The surface this nanobody covers on a gammaproteobacterial ADP-ribose pyrophosphatase is a stretch of β-strands with loops alongside, where exposed hydrophobic side chains mix with acidic and basic ones. The structures and the effects on binding described here all come from computation, and none has been measured.

The target sequence is: MRKTLQKTFSQSDVNILSEKTCYSGFLKIKQFQLKCRLFQGGWSEVFTRELVLRTPGVGVLLYDSKLDKLLMIEQFRIGCLQDDQNGPWALELVAGLIEDGEGSADVARREAEEEAGITLNRLISVCEYYNSPGASSEKLSIYCALIDLSNIEEGIFGLASEAENIRSIIIDRSTAEAAVQSGQINNAMSIIAIQWLALNLHELQHDQ

The starting nanobody is: EVQLVESGGGLVQAGGSLRLSCVASGISISGNYMAWYRQPPGNERDWVATIYYGMKLYADSVKGRFTVSRDNAKNTLYLQMNSLEPEDTATYYCWDDDNEIWGQGTLVTVSS

Modelled complex:
């Protein structure tokens, strides 16, 4: 019986033999030749893996604990293009990319102002996770911020020069939970944040 | 006039250390996929190390001995080389994968 969760291998158990760029445009795709330690002992034969390089990102769940409401955003997502049921506009957290040298909390504050017009105070760390580790380096951080939505109106944001068009949406927390269950909210960052909120609701509504 | 300029190479005895610098001008390296390569005498260029945001990758031959880093304020990429071996003798090149630009190279010679 295991008493603690412990992984067998680490970065020292991977040998990288070579790398090359397969594609470099908006996306960058690298190919690596590697050997890995085997659980049964020894090293693997050389094998190839492709990696989509992604900038780290951050999202912030904007929650009004007195009104029991969330502020979320809607925008077009190419990755959802083939979704016949829900379409390619996603309901998401306020989010942004973390540029080299930036802190994730600072980005969360900047994006909330830019995408929702809200100045954040305290940020609560929710988690960090790899979004699609089989093929992508994308690592995402999630925060929760307690805010006052009583005087905030839904709006339209984004840079037309970058084809960015974002609509902010204020919804009941229970409606968001139902939307996760039905699949209307279907991106991992939003699902994780909304479910985390449900698990921590008592503490957040008590801690004003 | 976009360029990458390496420096810090030289003659060093086996077991010694050197720090290479690569200063970029005309471009910013912040957020770019940056790498070090080396070309041993009479051979092709071999990949040595990569830095991309917090990701740092190393060729097996240098893992544990070399460290790549960058200082965005100085627009400079570094390669710290420790426990140098004669097999590390090469011209070392800085590579900016985003802009597809090589530096001119700096020679490192490791003597027995």
């Amino acid at each position: 019986m295991r008493k603690t969760l412990q992984k067998t291998f680490s970065q020292s158990d991977v040998n990288i033999l070579s790398e090359k760029t397969c594609y470099s445009g908006f996306l960058k795709i690298k190919q690596f030749q590697l050997k890995c330690r085997l659980f049964q002992g020894g090293w693997s034969e050389v094998f190839t893996r492709e990696l989509v390089l992604r900038t780290p990102g951050v999202g912030v769940l904007l929650y009004d604990s007195k009104l029991d409401k969330l502020l979320m955003i809607e925008q077009f997502r190419i990755g959802c293009l083939q979704d016949d049921q829900n379409g390619p506009w996603a309901l998401e957290l306020v989010a942004g990319l973390i540029e080299d040298g930036e802190g994730s909390a600072d980005v969360a504050r900047r994006e909330a102002e830019e995408e929702a017009g809200i100045t954040l105070n305290r940020l609560i760390s929710v988690c960090e996770y790899y979004n699609s580790p089989g093929a992508s380096s994308e690592k995402l951080s999630i925060y929760c911020a307690l805010i006052d939505l009583s005087n905030i109106e839904e709006g339209i944001f984004g840079l037309a020069s970058e084809a960015e068009n974002i609509r902010s949406i204020i919804i009941d927390r229970s409606t968001a939970e139902a939307a996760v269950q039905s699949g209307q909210i279907n991106n991992a960052m939003s699902i994780i944040a909304i479910q985390w909120l449900a698990l921590n609701l008592h503490e957040l509504q008590h801690d004003q | 006039e976009v360029q990458l300029v390496e420096s810090g190479g030289g003659l060093v005895q086996a077991g010694g250390s050197l720090r290479l610098s690569c200063v970029a001008s005309g471009i910013s390296i912040s957020g770019n996929y940056m790498a070090w390569y080396r070309q041993p005498p009479g051979n092709e260029r071999d990949w040595v190390a990569t830095i991309y945001y917090g990701m740092k990758l190393y060729a097996d031959s240098v893992k544990g001995r070399f460290t790549v880093s960058r200082d965005n304020a100085k627009n400079t990429l570094y390669l710290q080389m420790n426990s140098l071996e004669p097999e590390d003798t090469a011209t070392y090149y800085c590579w900016d994968d985003d802009n597809e630009i090589w530096g001119q190279g700096t020679l490192v010679t490791v003597s027995s």

Numbering runs sequentially along each chain and follows no antibody scheme. In the starting model, the binder's framework runs beside target Val14 to Ile16. Binder Tyr33, Trp47 and Thr50 gather around target Glu19, while Asp97 and Asp98 of CDR3 face the target's Lys28 and Lys30. CDR2 reaches across target Leu53 toward the loops carrying Pro56 and Asp100, and that aspartate forms a salt bridge with binder Arg70.

We begin with Y53H in CDR2, and this binder is predicted to bind about as strongly as the starting design. The tyrosine lies against target Thr55, Pro56, Glu99 and Asp100, whereas histidine keeps only Pro56 and Asp100. A smaller ring seems adequate here, but it brings no gain and Tyr53 stays.

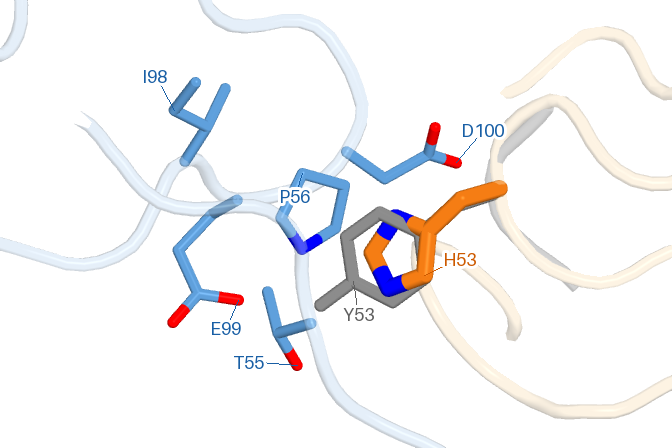
Y53H beside target Thr55, Pro56, Glu99 and Asp100, with the old side chain in gray, the new one in orange and target residues in blue. The close-ups each come from a single predicted structure, whose polar contacts are dashed; the discussion ignores those that don't recur across predictions.

The next candidate, A59W in CDR2, is a predicted improvement on the starting design. Alanine only grazes target Ile16, while tryptophan settles against Leu17, and binder Trp47 picks up a contact with target Ser18. The broad indole probably covers hydrophobic surface that a methyl group cannot reach. Trp59 is carried forward.

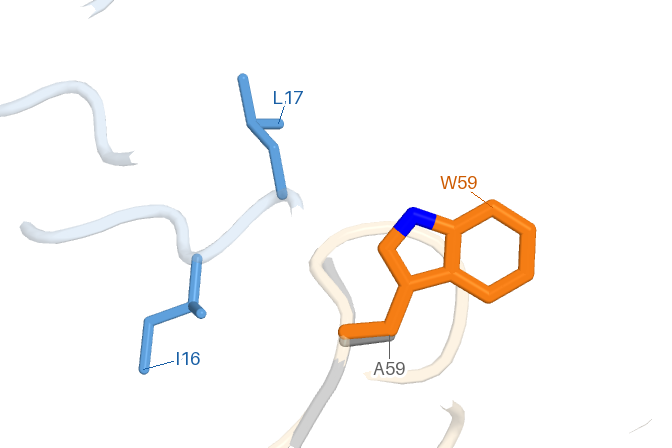
A59W beside target Ile16 and Leu17.

When the binder is changed by Y53L, modelled binding falls below that of the best design so far. Leucine holds on to target Thr55 and Pro56 but lets go of Glu99 and Asp100, and the salt bridge from binder Arg70 to Asp100 disappears. Binder Ser30 gains a hydrogen bond to Asp100, and at target Glu19 bonds from binder Trp47 and Thr50 replace one from Tyr37. These exchanges apparently do not make up for the looser hold on the acidic loop, so the tyrosine remains.

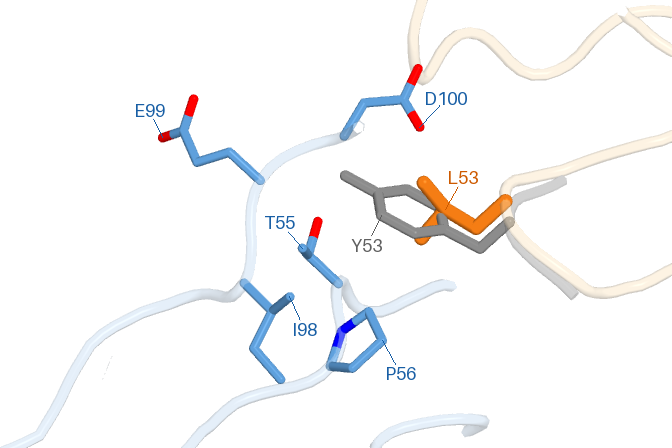
Y53L beside target Thr55, Pro56, Glu99 and Asp100.

Introduce N32L in CDR1 together with Y58A in CDR2, and you get a predicted improvement in binding. Position 32 has no lasting contact with the target before or after, and position 58 only brushes Ile16 either way. At target Glu19, binder Thr50 takes over a hydrogen bond from Tyr37. The contacts do not really explain the gain, and we cannot assign it to either mutation. Both join the best design so far.

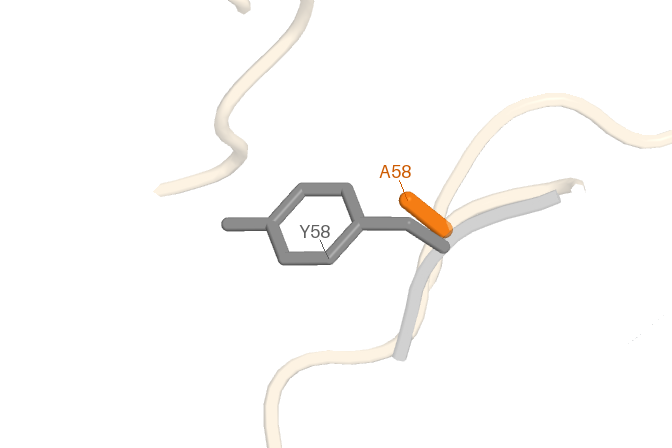
Y58A, with no target residue near enough to be drawn.

Bearing S30D in CDR1 and T50H in CDR2, the binder is expected to bind much less strongly. The complex can no longer be modelled with confidence, so there are no new contacts to read. Ser30 sits at the fringe of target Asp100, where another carboxylate could be repelled, and Thr50 donates a hydrogen bond to target Glu19, where a bulkier ring may not fit. Either could be responsible, and neither is kept.

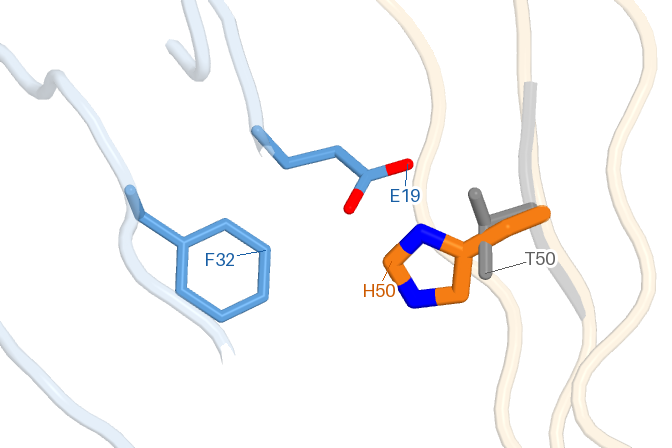
T50H with target Glu19 and Phe32.

For Y53N with W59F, the computed result is weaker binding than the best design so far. Asparagine makes only glancing contact with target Pro56 and Asp100, giving up most of what the tyrosine covers. Phenylalanine still rests on target Leu17, but binder Trp47 loses Ser18, while Tyr37 regains its bond to Glu19. Both side chains shrink, so reduced coverage is a plausible cause, though its share at each site is unknown. The pair is dropped.

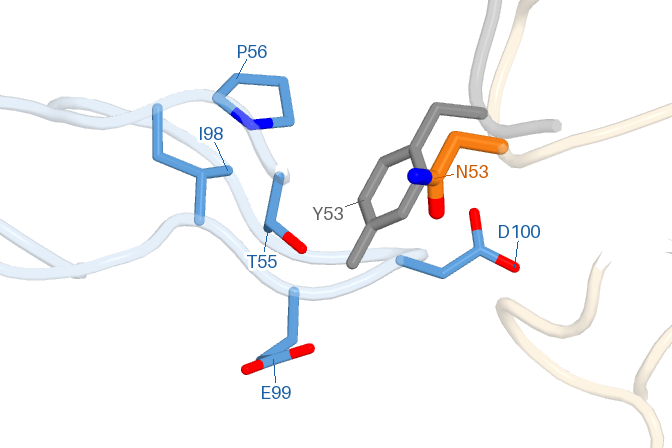
Y53N beside target Thr55, Pro56, Glu99 and Asp100.

With Y52W in CDR2, the binder is predicted to bind more strongly than the best design so far. Tyrosine leans on target Leu53 alone, and tryptophan extends that contact along Arg54 and Thr55. The larger flat ring seems well suited to lying along this stretch of chain, and no other contact is given up for it. Trp52 is carried forward.

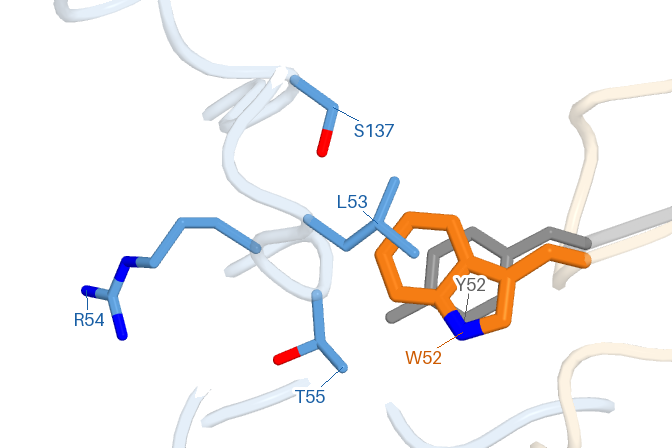
Y52W beside target Leu53, Arg54, Thr55 and Ser137.

The candidate G54D, also in CDR2, shows essentially no predicted change from the best design so far. Neither glycine nor aspartate engages the target consistently, so the added charge presumably faces solvent. Gly54 stays.

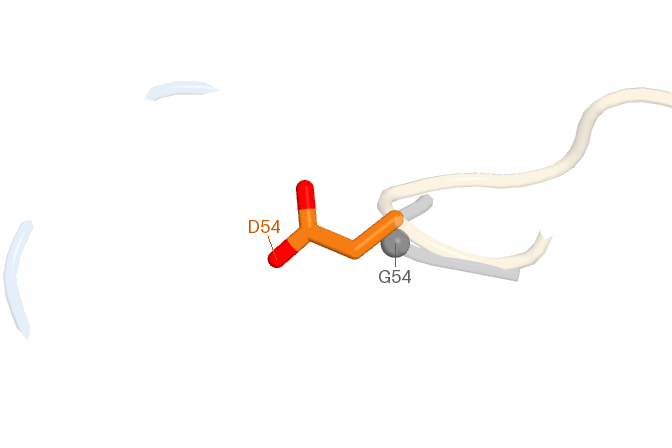
G54D, with no target residue within drawing range.

Change the binder by T50R and D97E, and what follows is a large impairment in modelled binding. Arginine replaces the threonine's hydrogen bond with a salt bridge to target Glu19, but it also brings positive charge close to target Lys30. Binder Trp47 loses its contact with Glu19, and smaller shifts occur around binder Met55 and Lys63. In CDR3, glutamate preserves the aspartate's hydrogen bond to target Thr21 and its salt bridges to Lys28 and Lys30. Crowding and repulsion from the arginine are therefore the likelier explanation, although the longer acid is not tested alone. Neither mutation is retained.

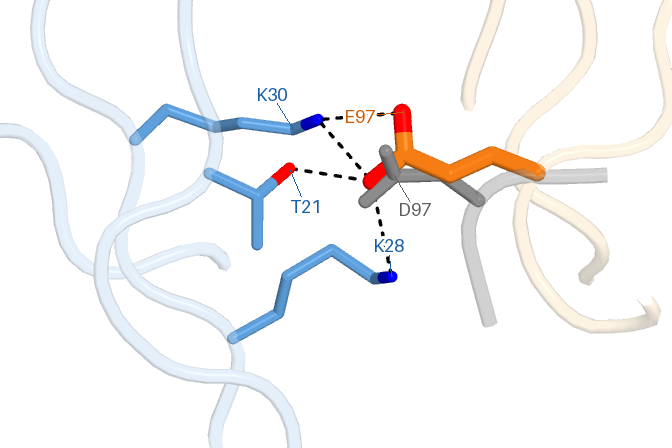
D97E facing target Thr21, Lys28 and Lys30.

Combine S28T in CDR1 with Y53L and you get no real shift in predicted binding. Position 28 stays clear of the target. Leucine, now next to Trp52, contacts target Thr55 and Asp100 but not Pro56 or Glu99. As before, binder Ser30 gains a hydrogen bond to Asp100 and Arg70 loses its salt bridge; binder Lys63 also loses a bond to the backbone of target Ser12. Keeping contact with Asp100, as histidine does, may be why leucine is tolerated this time, but the background differs too. The best design so far is unchanged.

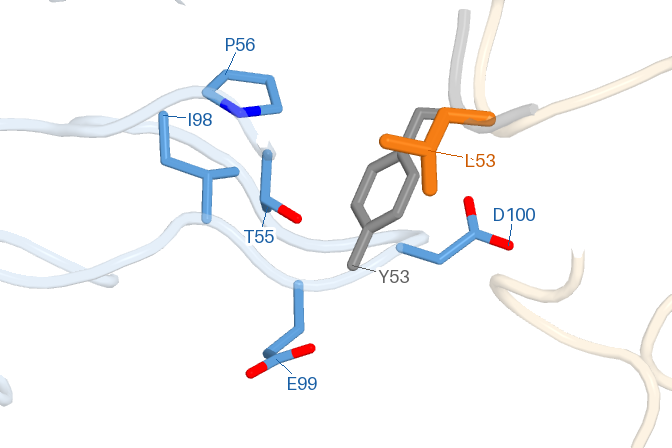
Y53L with target Thr55, Pro56, Glu99 and Asp100.

Carrying W52V and W59F, the binder is predicted to hold the target far less strongly. Valine scarcely reaches target Leu53 and leaves Arg54 and Thr55 behind, and the neighbouring binder Tyr53 comes away from Glu99 and Asp100. Phe59 again keeps target Leu17 while binder Trp47 loses Ser18. The loss fits a preference for a large ring at position 52, though the phenylalanine may contribute. Both tryptophans stay.

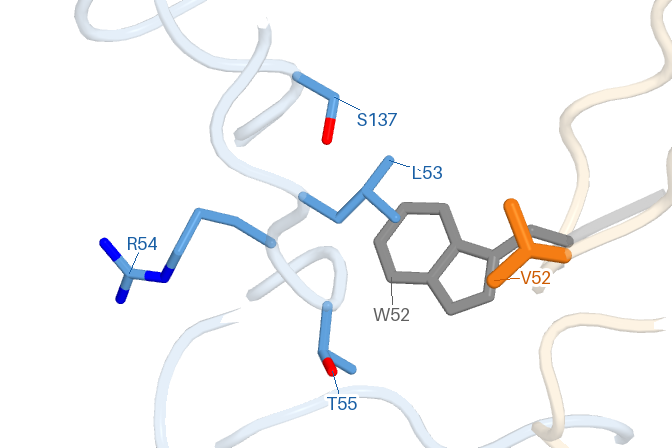
W52V beside target Leu53, Arg54, Thr55 and Ser137.

Computed for D97L, binding is much weaker than in the best design so far. Leucine still touches target Thr21 and Lys28, but it cannot replace the hydrogen bond to Thr21 or the salt bridges to Lys28 and Lys30. Binder Tyr33 also slips off target Glu19 and Lys28. Because the mutation comes alone and is similar in size, it argues that this lysine pair wants a countercharge. Asp97 is retained.

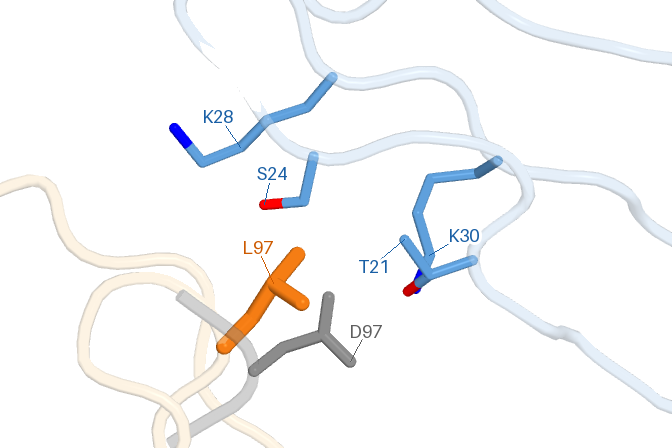
D97L facing target Thr21, Ser24, Lys28 and Lys30.

Taken alone, S28T is predicted to bind about as strongly as the best design so far. Neither serine nor threonine makes a persistent target contact, which suggests that this mutation was also a bystander when paired with Y53L. It is not adopted.

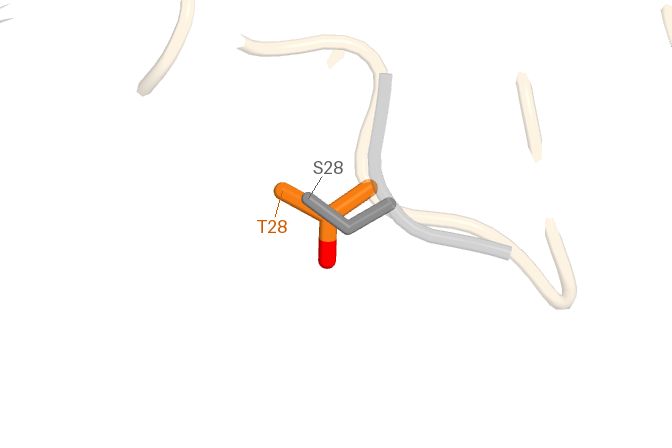
S28T, with no target residue close enough to appear.

The candidate Y33M in CDR1 is a large predicted regression from the best design so far. Methionine maintains the contacts with target Lys28, Lys30 and Leu53, and binder Met55 moves against Leu53, but both the hydrogen bond and the packing with target Glu19 vanish. A flexible hydrophobic chain apparently cannot stand in for a ring that covers the lysines while presenting a hydroxyl to the glutamate. Tyr33 stays.

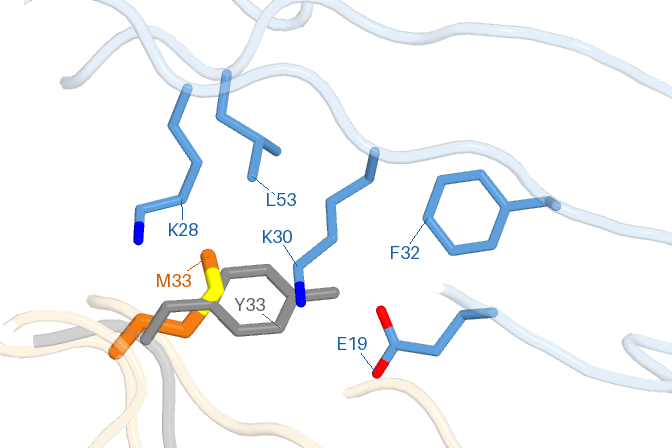
Y33M among target Glu19, Lys28, Lys30, Phe32 and Leu53.

When M55W in CDR2 is joined by D97S, modelled binding is severely impaired. Methionine only skims target Leu51 and Leu53, whereas tryptophan lies against both and Phe32. Serine, however, offers just a hydrogen bond to target Lys30, giving up the salt bridges and the bond to Thr21. Other contacts shift too: binder Tyr53 gains a bond to the backbone of target Ile98, while Thr50 loses Glu19 and Tyr33 loses Lys28. Given D97L, the missing charge is the likelier cause, and the effect of Trp55 alone remains unknown. Neither is kept.

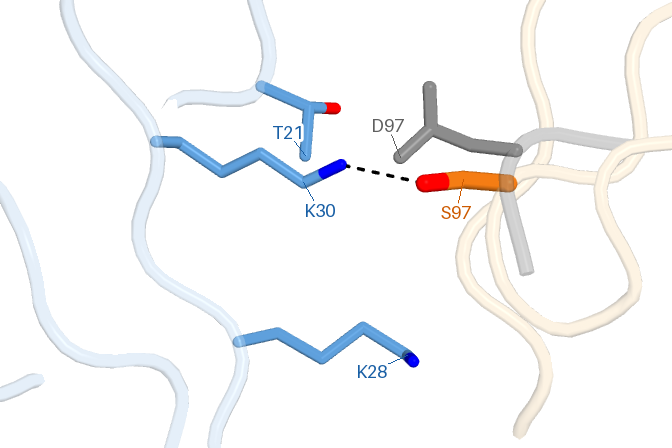
D97S facing target Thr21, Lys28 and Lys30.

The best design overall carries N32L, Y52W, Y58A and A59W. It is predicted to bind far better than the starting nanobody, and its interface is modelled with confidence.

Its sequence is: EVQLVESGGGLVQAGGSLRLSCVASGISISGLYMAWYRQPPGNERDWVATIWYGMKLAWDSVKGRFTVSRDNAKNTLYLQMNSLEPEDTATYYCWDDDNEIWGQGTLVTVSS

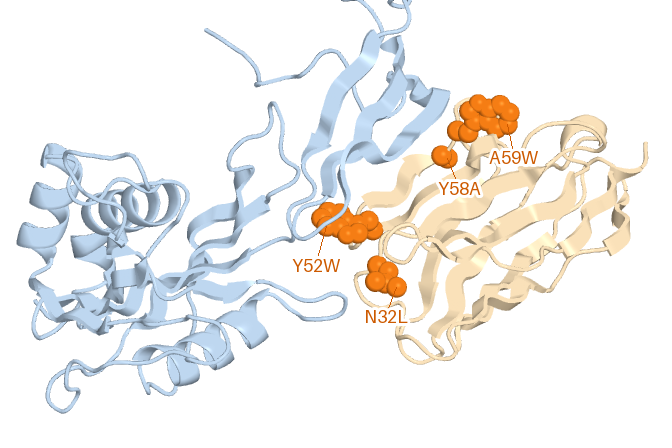
The whole final complex, with the target in pale blue, the binder in pale orange and the side chains that differ from the start as orange spheres.

For this target, the predictions favor a polar core flanked by large aromatic rings. In the core, binder position 97 should be acidic, best supported as aspartate, to meet target Lys28 and Lys30. Tyr33 and the small hydroxyl side chain of Thr50 suit target Glu19. On the flanks, tryptophan is favored at binder position 52, along target Leu53 to Thr55, and at position 59, over Leu17. Position 53 is more forgiving, with tyrosine or histidine reaching Pro56 and Asp100. The final model also has binder Asp60 and Lys63 bonding along target Ser12 to Ile16, and Arg70 and Asn72 holding Asp100, although none of these is tested by mutation. Binder positions 28 and 54 offer little in the variants tried.

The predictions argue against removing the charge at position 97 or replacing Tyr33 with a plain hydrophobic chain. With less certainty, since these mutations come in pairs, they also disfavor a small side chain at position 52, a bulky or positive one at position 50, and an acid at position 30 near the target's Asp100.